# A minibinder against a group 4 capsule protein B homolog

The starting design is a 63-residue minibinder with three helices, set against a group 4 capsule protein B homolog from Nereida. All complexes here are computer models, and the binding outcomes are predictions drawn from them, not measurements.

Target: MMRAIVGASLLLSTACSSGGSNGQLWKLASEQLRDGRAGSNQQVSKAEISRAQIDALDLAIIRIEAPDQKLRTLALANRARGNRVSYLTPSKRQITLKGGLVVATQGFGFDLLPMQVESNDPIAFPLPPNRWPEAISRTYFTPGRGPDGQSWNVRCSYSAGDMVRITLAELNYTTRQMIETCEGGGAGFRNLYFVDERTGLAWQSRQWAGPDQGYLNVEVLEPLD

Starting design: FDKWFEKFFNRLLEKFAKKNGLSEEELEKLKQSIKELYKKLKDDYDADEIFVALLRYIVEFVN

Predicted starting complex, target first:
Amino acid sequence: MMRAIVGASLLLSTACSSGGSNGQLWKLASEQLRDGRAGSNQQVSKAEISRAQIDALDLAIIRIEAPDQKLRTLALANRARGNRVSYLTPSKRQITLKGGLVVATQGFGFDLLPMQVESNDPIAFPLPPNRWPEAISRTYFTPGRGPDGQSWNVRCSYSAGDMVRITLAELNYTTRQMIETCEGGGAGFRNLYFVDERTGLAWQSRQWAGPDQGYLNVEVLEPLD
Amino acid sequence: FDKWFEKFFNRLLEKFAKKNGLSEEELEKLKQSIKELYKKLKDDYDADEIFVALLRYIVEFVN
């Protein structure tokens, strides 16, 4: 007898002894959380989700990692307008993507403020990698450390790396590593995108979100259709 | 945090119930179970950890 099936049967029988059934469910949930933390690499094991779970949710899902903050979490699509999608976490954090580009954050502290995106940005408006421009301009806005906040006007140039096979929530993707090197306005950083060679969609990326947040890792587990 | 988590999760559960054919009674029991489990776990675990654990529970509920 599977424990999940017995657990469902216990829920049906809770009409007879609800207090005892709730305590047993609490014990099972607590053991699952302790088992997840008992692993030697607990940060990596957080925010795991199966393809069956994703299919059951019928929602667009990303996974977000902010390593400097020891954060690894799932975020679900909340609002969409065209290819601009906001994703919410259970802990009141929000990331807004345009295409594959992180264009705003909320709840991360010194957040990335909403960005205006150039029409030739190949991450925000996905293109196959061989059609990417040589360089683009981009402006990041942050609260900064001064009273008026800060803008970071950068020029971003691109180079192609190797083909990389990645696995996200049990699905395999063949991607092209694209390296984005941005400099200007007192900022210098390097972003990585693992993009679909046919569509230009960045399935996985590491993106700078301002000097105080540093880099965010983003994995697209289920894109919005 | 408690109200945010509840509202966030209940919206998810309503979509889940519609897709999986749960009765209103089954959905309401599931919502209550999730609420009770969250209340017992929130002092020891963050909301992101609890969410993932409760997703596993939900999938097992219909299996």

The binder's first helix lays Trp4, Phe5 and Phe8 around the target's Pro90 and runs on toward target Ala56 and Leu59. Its second helix meets target Trp26 and Leu33. Its third sets Phe51 against target Leu74, Leu76 and Pro90, with acidic side chains nearby facing target Arg37 and Lys46.

Each step mutates the binder and is compared with the best design so far.

## Step 1: Tyr45Met and Glu49Trp

Loop residue Tyr45 rests against the target's Leu33 and Arg37, while Glu49, in the third helix, forms salt bridges with target Arg37 and Lys46. Is this variant a weaker or stronger partner?

Prediction: Weaker, it appears. The model cannot place it reliably. Losing the charge pairing, the aromatic ring or both may be responsible.

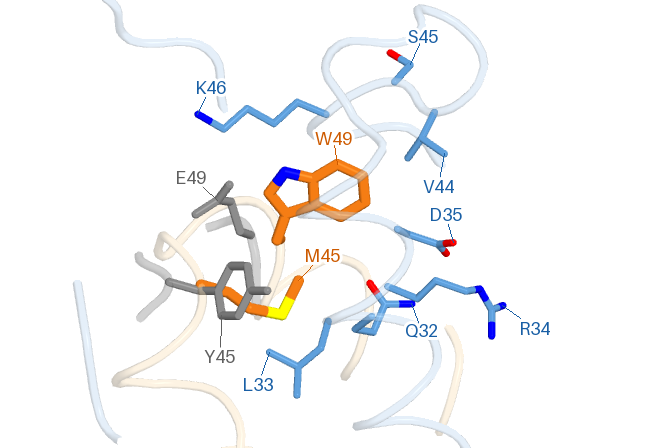
Tyr45Met and Glu49Trp near target Leu33 and Lys46, with old side chains in gray, new ones in orange and target residues in blue. Here and below, any dashes link polar atoms that lie close in one sampled model; a bond that most other predictions lack is treated as absent in the text.

## Step 2: Phe16Lys and Lys19Arg

Both first-helix residues touch the target's Ala56, and Lys19 hydrogen-bonds to the backbone of target Asp55. Is binding up, down or flat?

Prediction: Far down, with no dependable placement. Replacing a hydrophobic ring with a charge plausibly hurts, though Arg19 may contribute.

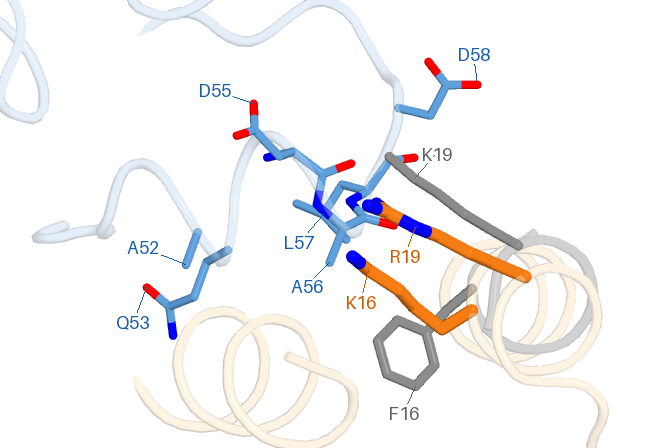
Phe16Lys and Lys19Arg, overlaid on the earlier pose, near target Asp55 and Ala56.

## Step 3: Arg11Gly and Tyr45Lys

Arg11, in the first helix, grazes the target's Ala77 and Asn78; Tyr45 covers target Leu33 and Arg37. Would this variant bind less well?

Prediction: Yes, less well, and its position is uncertain. Glycine may loosen the helix, and lysine may be repelled by target Arg37.

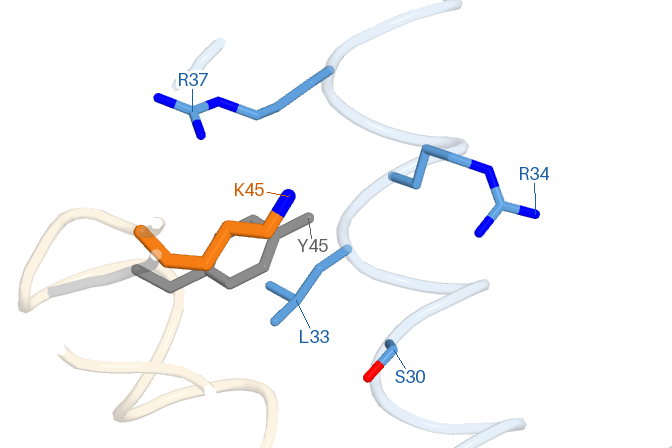
Tyr45Lys beside target Leu33, Arg34 and Arg37.

## Step 4: Asp48Gly and Arg56Glu

In the third helix, Asp48 hydrogen-bonds to the target's Thr73 and Ser91, while Arg56 brushes target Ser45, Glu48 and Gln53. Would you call this a gain or a loss?

Prediction: Seemingly a large loss. No reliable complex emerges. Glycine cannot make those side-chain hydrogen bonds, and reversing the charge at 56 could add to the cost.

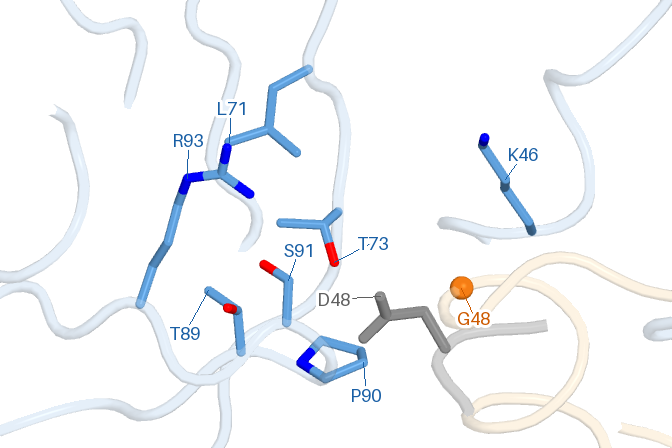
Asp48Gly near target Thr73 and Ser91.

## Step 5: Lys40Arg and Glu49Ile

Lys40, in the second helix, lies against the target's Trp26; Glu49 pairs with target Arg37 and Lys46. Tighter or looser binding?

Prediction: Much looser, with no trustworthy pose. Lysine to arginine is conservative, so suspicion falls on removing the acid at 49, as in step 1.

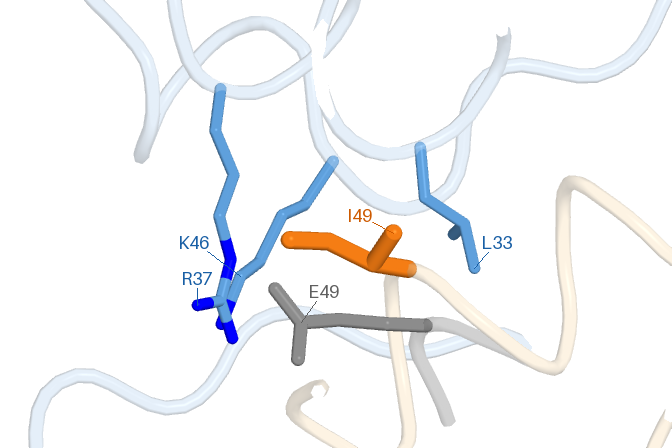
Glu49Ile, overlaid on the earlier pose, near target Leu33, Arg37 and Lys46.

## Step 6: Lys19Ser and Glu60His

Lys19 reaches the backbone of the target's Asp55, while Glu60, late in the third helix, has no lasting target contact. Gain, loss or neutral?

Prediction: Loss. The model leaves the placement unresolved. Serine is probably too short to replace lysine here, though an effect of His60 cannot be excluded.

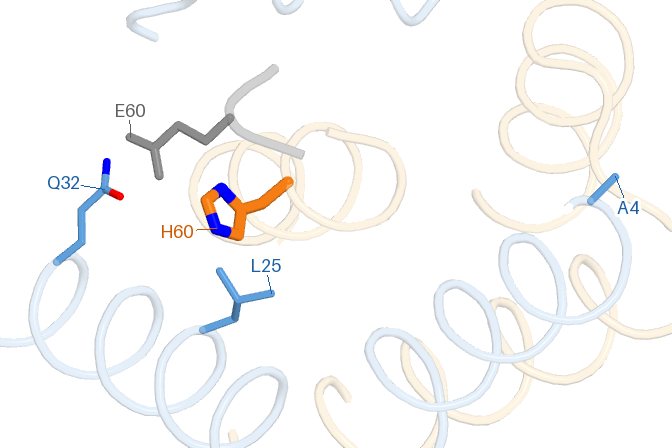
Glu60His near target Leu25 and Gln32.

## Step 7: Phe1Asn and Ala47Gln

Terminal Phe1 skims the target's Ser91 and Lys92. Ala47, early in the third helix, sits against target Pro90 and Ser91. Does this make a weaker or stronger partner?

Prediction: Apparently neither. Asn1 still skims target Lys92, and Gln47 keeps the Pro90 contact, suggesting some tolerance at both positions. The starting design remains the best so far.

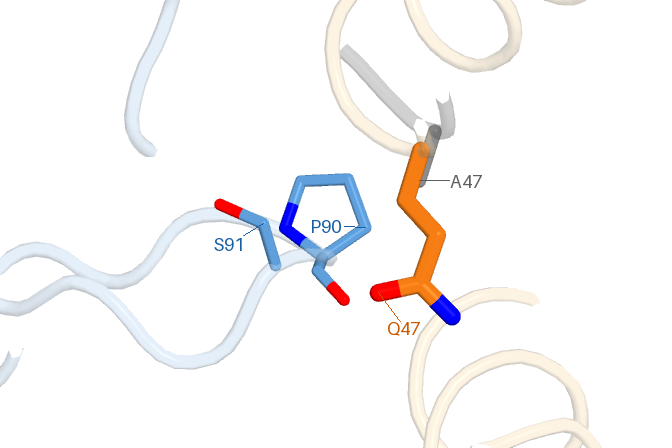
Ala47Gln beside target Pro90 and Ser91.

## Step 8: Lys15His and Lys18Arg

In the first helix, Lys15 leans on the target's Leu59, and Lys18 has no regular partner on the target. Up, down or flat?

Prediction: Up, and both mutations are carried forward. His15 keeps the Leu59 contact and adds a hydrogen bond to the backbone of target Leu57, while Arg18 stays unengaged. Binder Lys19 trades its backbone bond for a salt bridge with target Asp58. These polar contacts may outweigh the ones that binder Leu12 and Phe16 give up.

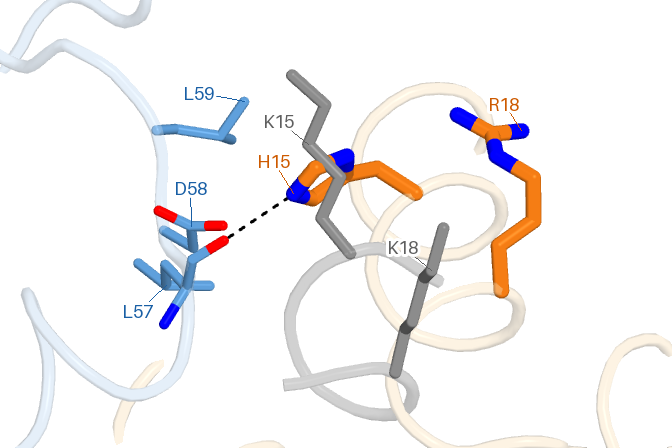
Lys15His and Lys18Arg near target Leu57, Asp58 and Leu59.

## Step 9: Leu12Phe and Tyr45Lys

First-helix Leu12 now touches the target's Leu76, and Tyr45 still covers target Leu33 and Arg37. Would this variant bind less well?

Prediction: Yes, less well. The binder shifts, Phe12 meets target Leu57, and Lys45 hardly reaches target Leu33. Binder Glu49 loses its salt bridge with target Arg37. Every variant lacking Tyr45 has fared worse, which suggests its ring matters, though it never changes alone.

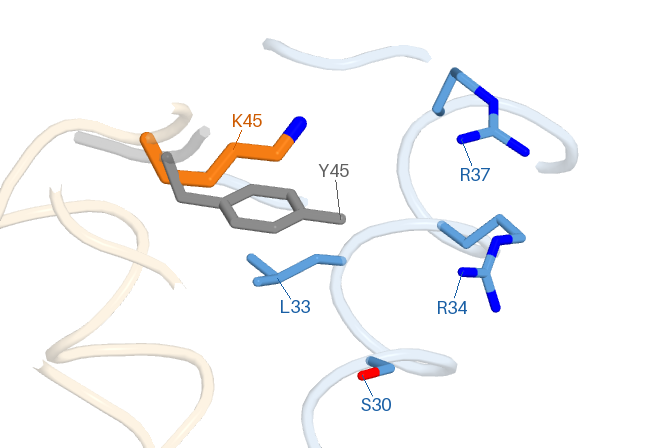
Tyr45Lys near target Ser30, Leu33 and Arg37.

## Step 10: Asp48Glu and Arg56Gln

Asp48 hydrogen-bonds to the target's Thr73 and Ser91, and Arg56 now does so to target Gln32. Is this a gain or a loss, in your view?

Prediction: Seemingly a gain, and both mutations are kept. Glu48 retains the Ser91 bond and lies along target Lys46 and Thr73. Gln56 hydrogen-bonds to target Gln53, and binder Asp46 gains a salt bridge with target Lys46. A longer acid and one less positive charge may both suit this basic neighborhood.

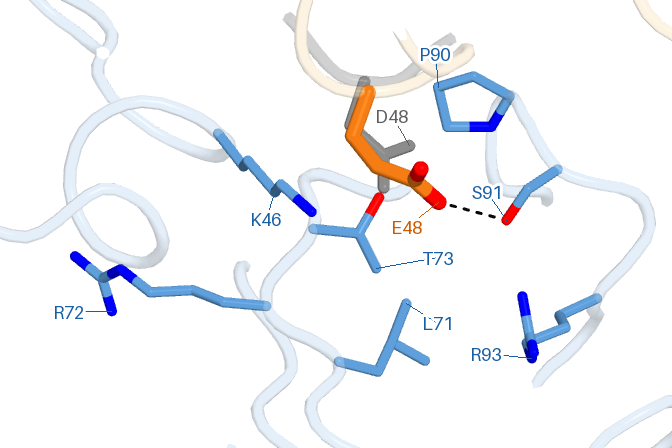
Asp48Glu among target Lys46, Thr73 and Ser91.

## Step 11: Lys19Asn and Phe51Asn

Lys19 pairs with the target's Asp58, while Phe51 nestles against target Leu74, Leu76 and Pro90. Tighter or looser?

Prediction: Much looser, and no convincing pose is found. Asparagine offers neither a charge for the salt bridge nor a ring for the hydrophobic patch, so either change could be costly.

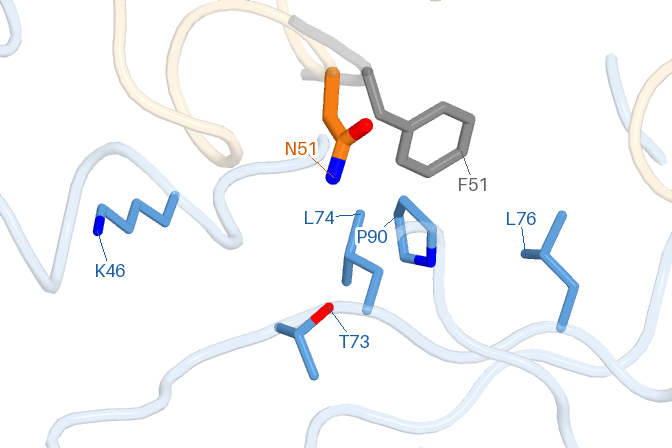
Phe51Asn, overlaid on the earlier pose, near target Leu74, Leu76 and Pro90.

## Step 12: Arg18Lys and Val52Ile

Arg18 makes no sustained target contact. Val52, in the third helix, fits against the target's Lys46, Ala47 and Glu48. Gain, loss or neutral?

Prediction: A large loss. Lys18 is also unengaged, Ile52 keeps only target Ala47, and binder Glu49 no longer lies against target Lys46. The extra carbon may crowd this spot, but the contacts do not fully explain so large a drop.

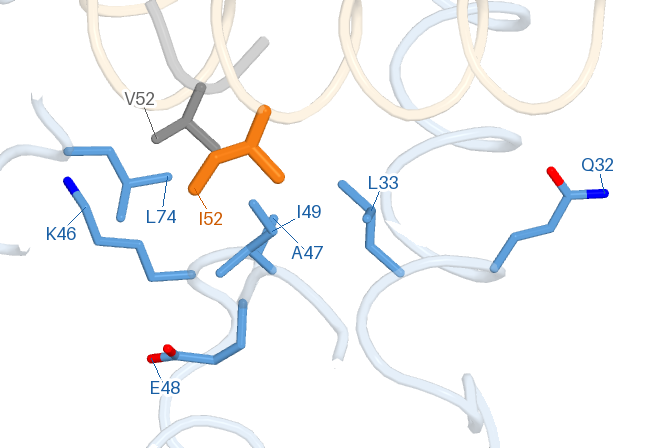
Val52Ile near target Lys46, Ala47 and Glu48.

## Step 13: Arg11Leu and Ala47Ile

Arg11 now hydrogen-bonds to the target's Asn78, and Ala47 touches target Pro90 and Ser91. Is the variant a weaker or stronger partner?

Prediction: Weaker, it appears. Leu11 only brushes target Asn78 and Leu88, Ile47 keeps alanine's partners, and the binder moves. The missing hydrogen bond or isoleucine's branching could be the cause; size alone seems less likely, since Gln47 was tolerated.

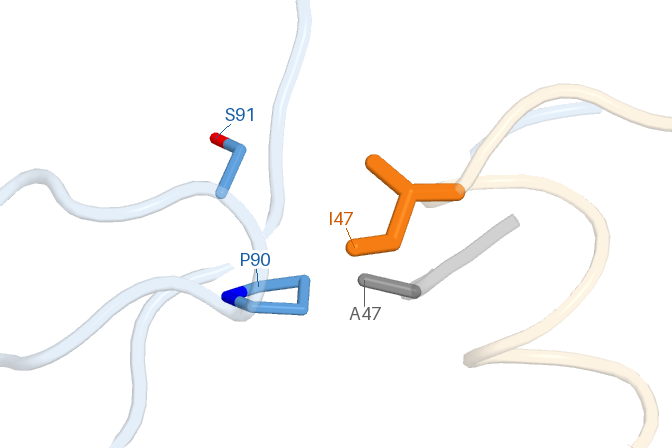
Ala47Ile against target Pro90 and Ser91.

## Step 14: Glu48Asp and Phe51Leu

Glu48 touches the target's Lys46 and Thr73 and bonds to its Ser91. Phe51 spans target Leu74, Leu76 and Pro90. Up, down or flat?

Prediction: Down. Asp48 bonds to target Thr73 but misses Lys46 and Ser91, and Leu51 no longer reaches target Leu76. Both replacements may simply be too short.

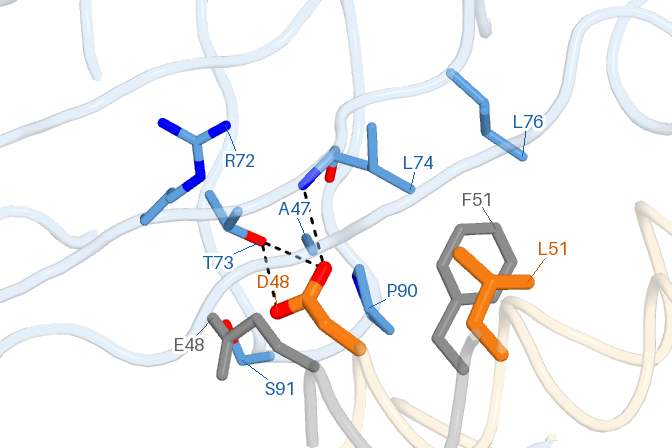
Glu48Asp and Phe51Leu near target Thr73, Leu74, Leu76 and Ser91.

## Step 15: Trp4His

First-helix Trp4 lies against the target's Leu88 and Lys92 and hydrogen-bonds to the backbone of target Thr89. Would this variant bind less well?

Prediction: Yes, less well. His4 keeps those partners, adds target Pro90 and Ser91, and bonds to the backbone of target Lys92 too. The extra contacts do not explain the decline; tryptophan's broader, more hydrophobic ring probably buries more surface.

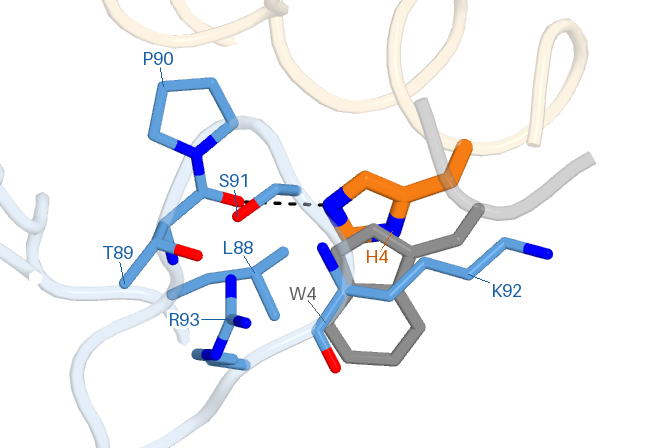
Trp4His beside target Leu88, Thr89 and Lys92.

## Step 16: Phe8Met

Phe8, in the first helix, touches the target's Leu76, Leu88, Thr89 and Pro90. Would you judge this a gain or a loss?

Prediction: Seemingly a large gain, and the mutation is kept. Met8 lets go of target Leu76 but holds the rest. Binder Trp4, Lys7 and Leu12 gain contacts with target Arg93, Leu88 and Leu59, respectively, although Arg11 and His15 lose their earlier hydrogen bonds. Flexible methionine may let the helix settle better than a rigid ring does.

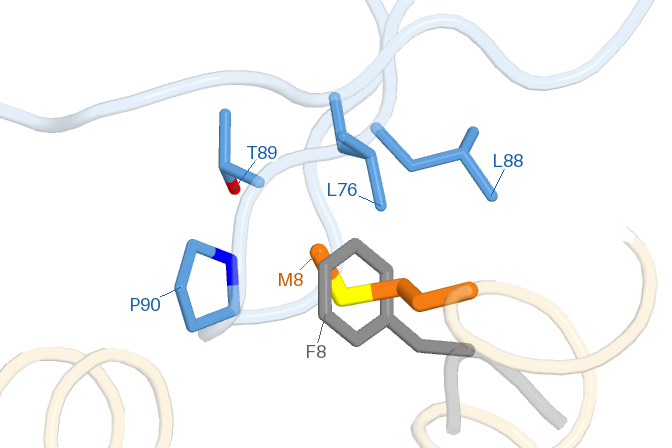
Phe8Met among target Leu76, Leu88, Thr89 and Pro90.

## The final design

The best design overall carries Phe8Met, Lys15His, Lys18Arg, Asp48Glu and Arg56Gln. It is predicted to bind far better than the starting design, and its interface is modeled with confidence.

Final design: FDKWFEKMFNRLLEHFARKNGLSEEELEKLKQSIKELYKKLKDDYDAEEIFVALLQYIVEFVN

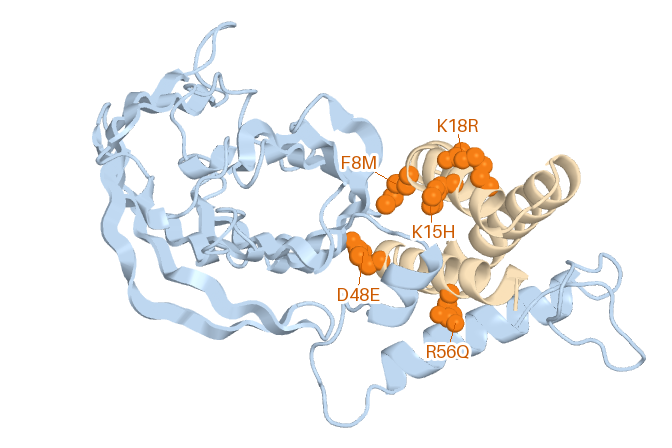
The whole final complex, with the target in pale blue, the binder in pale orange and side chains that differ from the start as orange spheres.

## What this target wants

Around the target's Leu88 and Pro90, the predictions favor a large ring at binder position 4 and flexible, hydrophobic methionine at 8. These are the firmest lessons, since each position was changed alone.

The rest is inferred from paired mutations. Favored residues include Phe51 over target Leu74 and Leu76, Tyr45 over target Leu33, and compact Val52. Acids at binder positions 46, 48 and 49 appear to suit the region around target Arg37, Lys46 and Ser91, with glutamate preferred at 48 alongside neutral Gln56. Near target Leu57 and Asp58, the models favor His15, hydrophobic Phe16 and a long, positive Lys19.

The predictions argue against removing the acids at 48 and 49, putting lysine at 16 or 45, shrinking Trp4, Lys19 or Phe51, and enlarging Val52.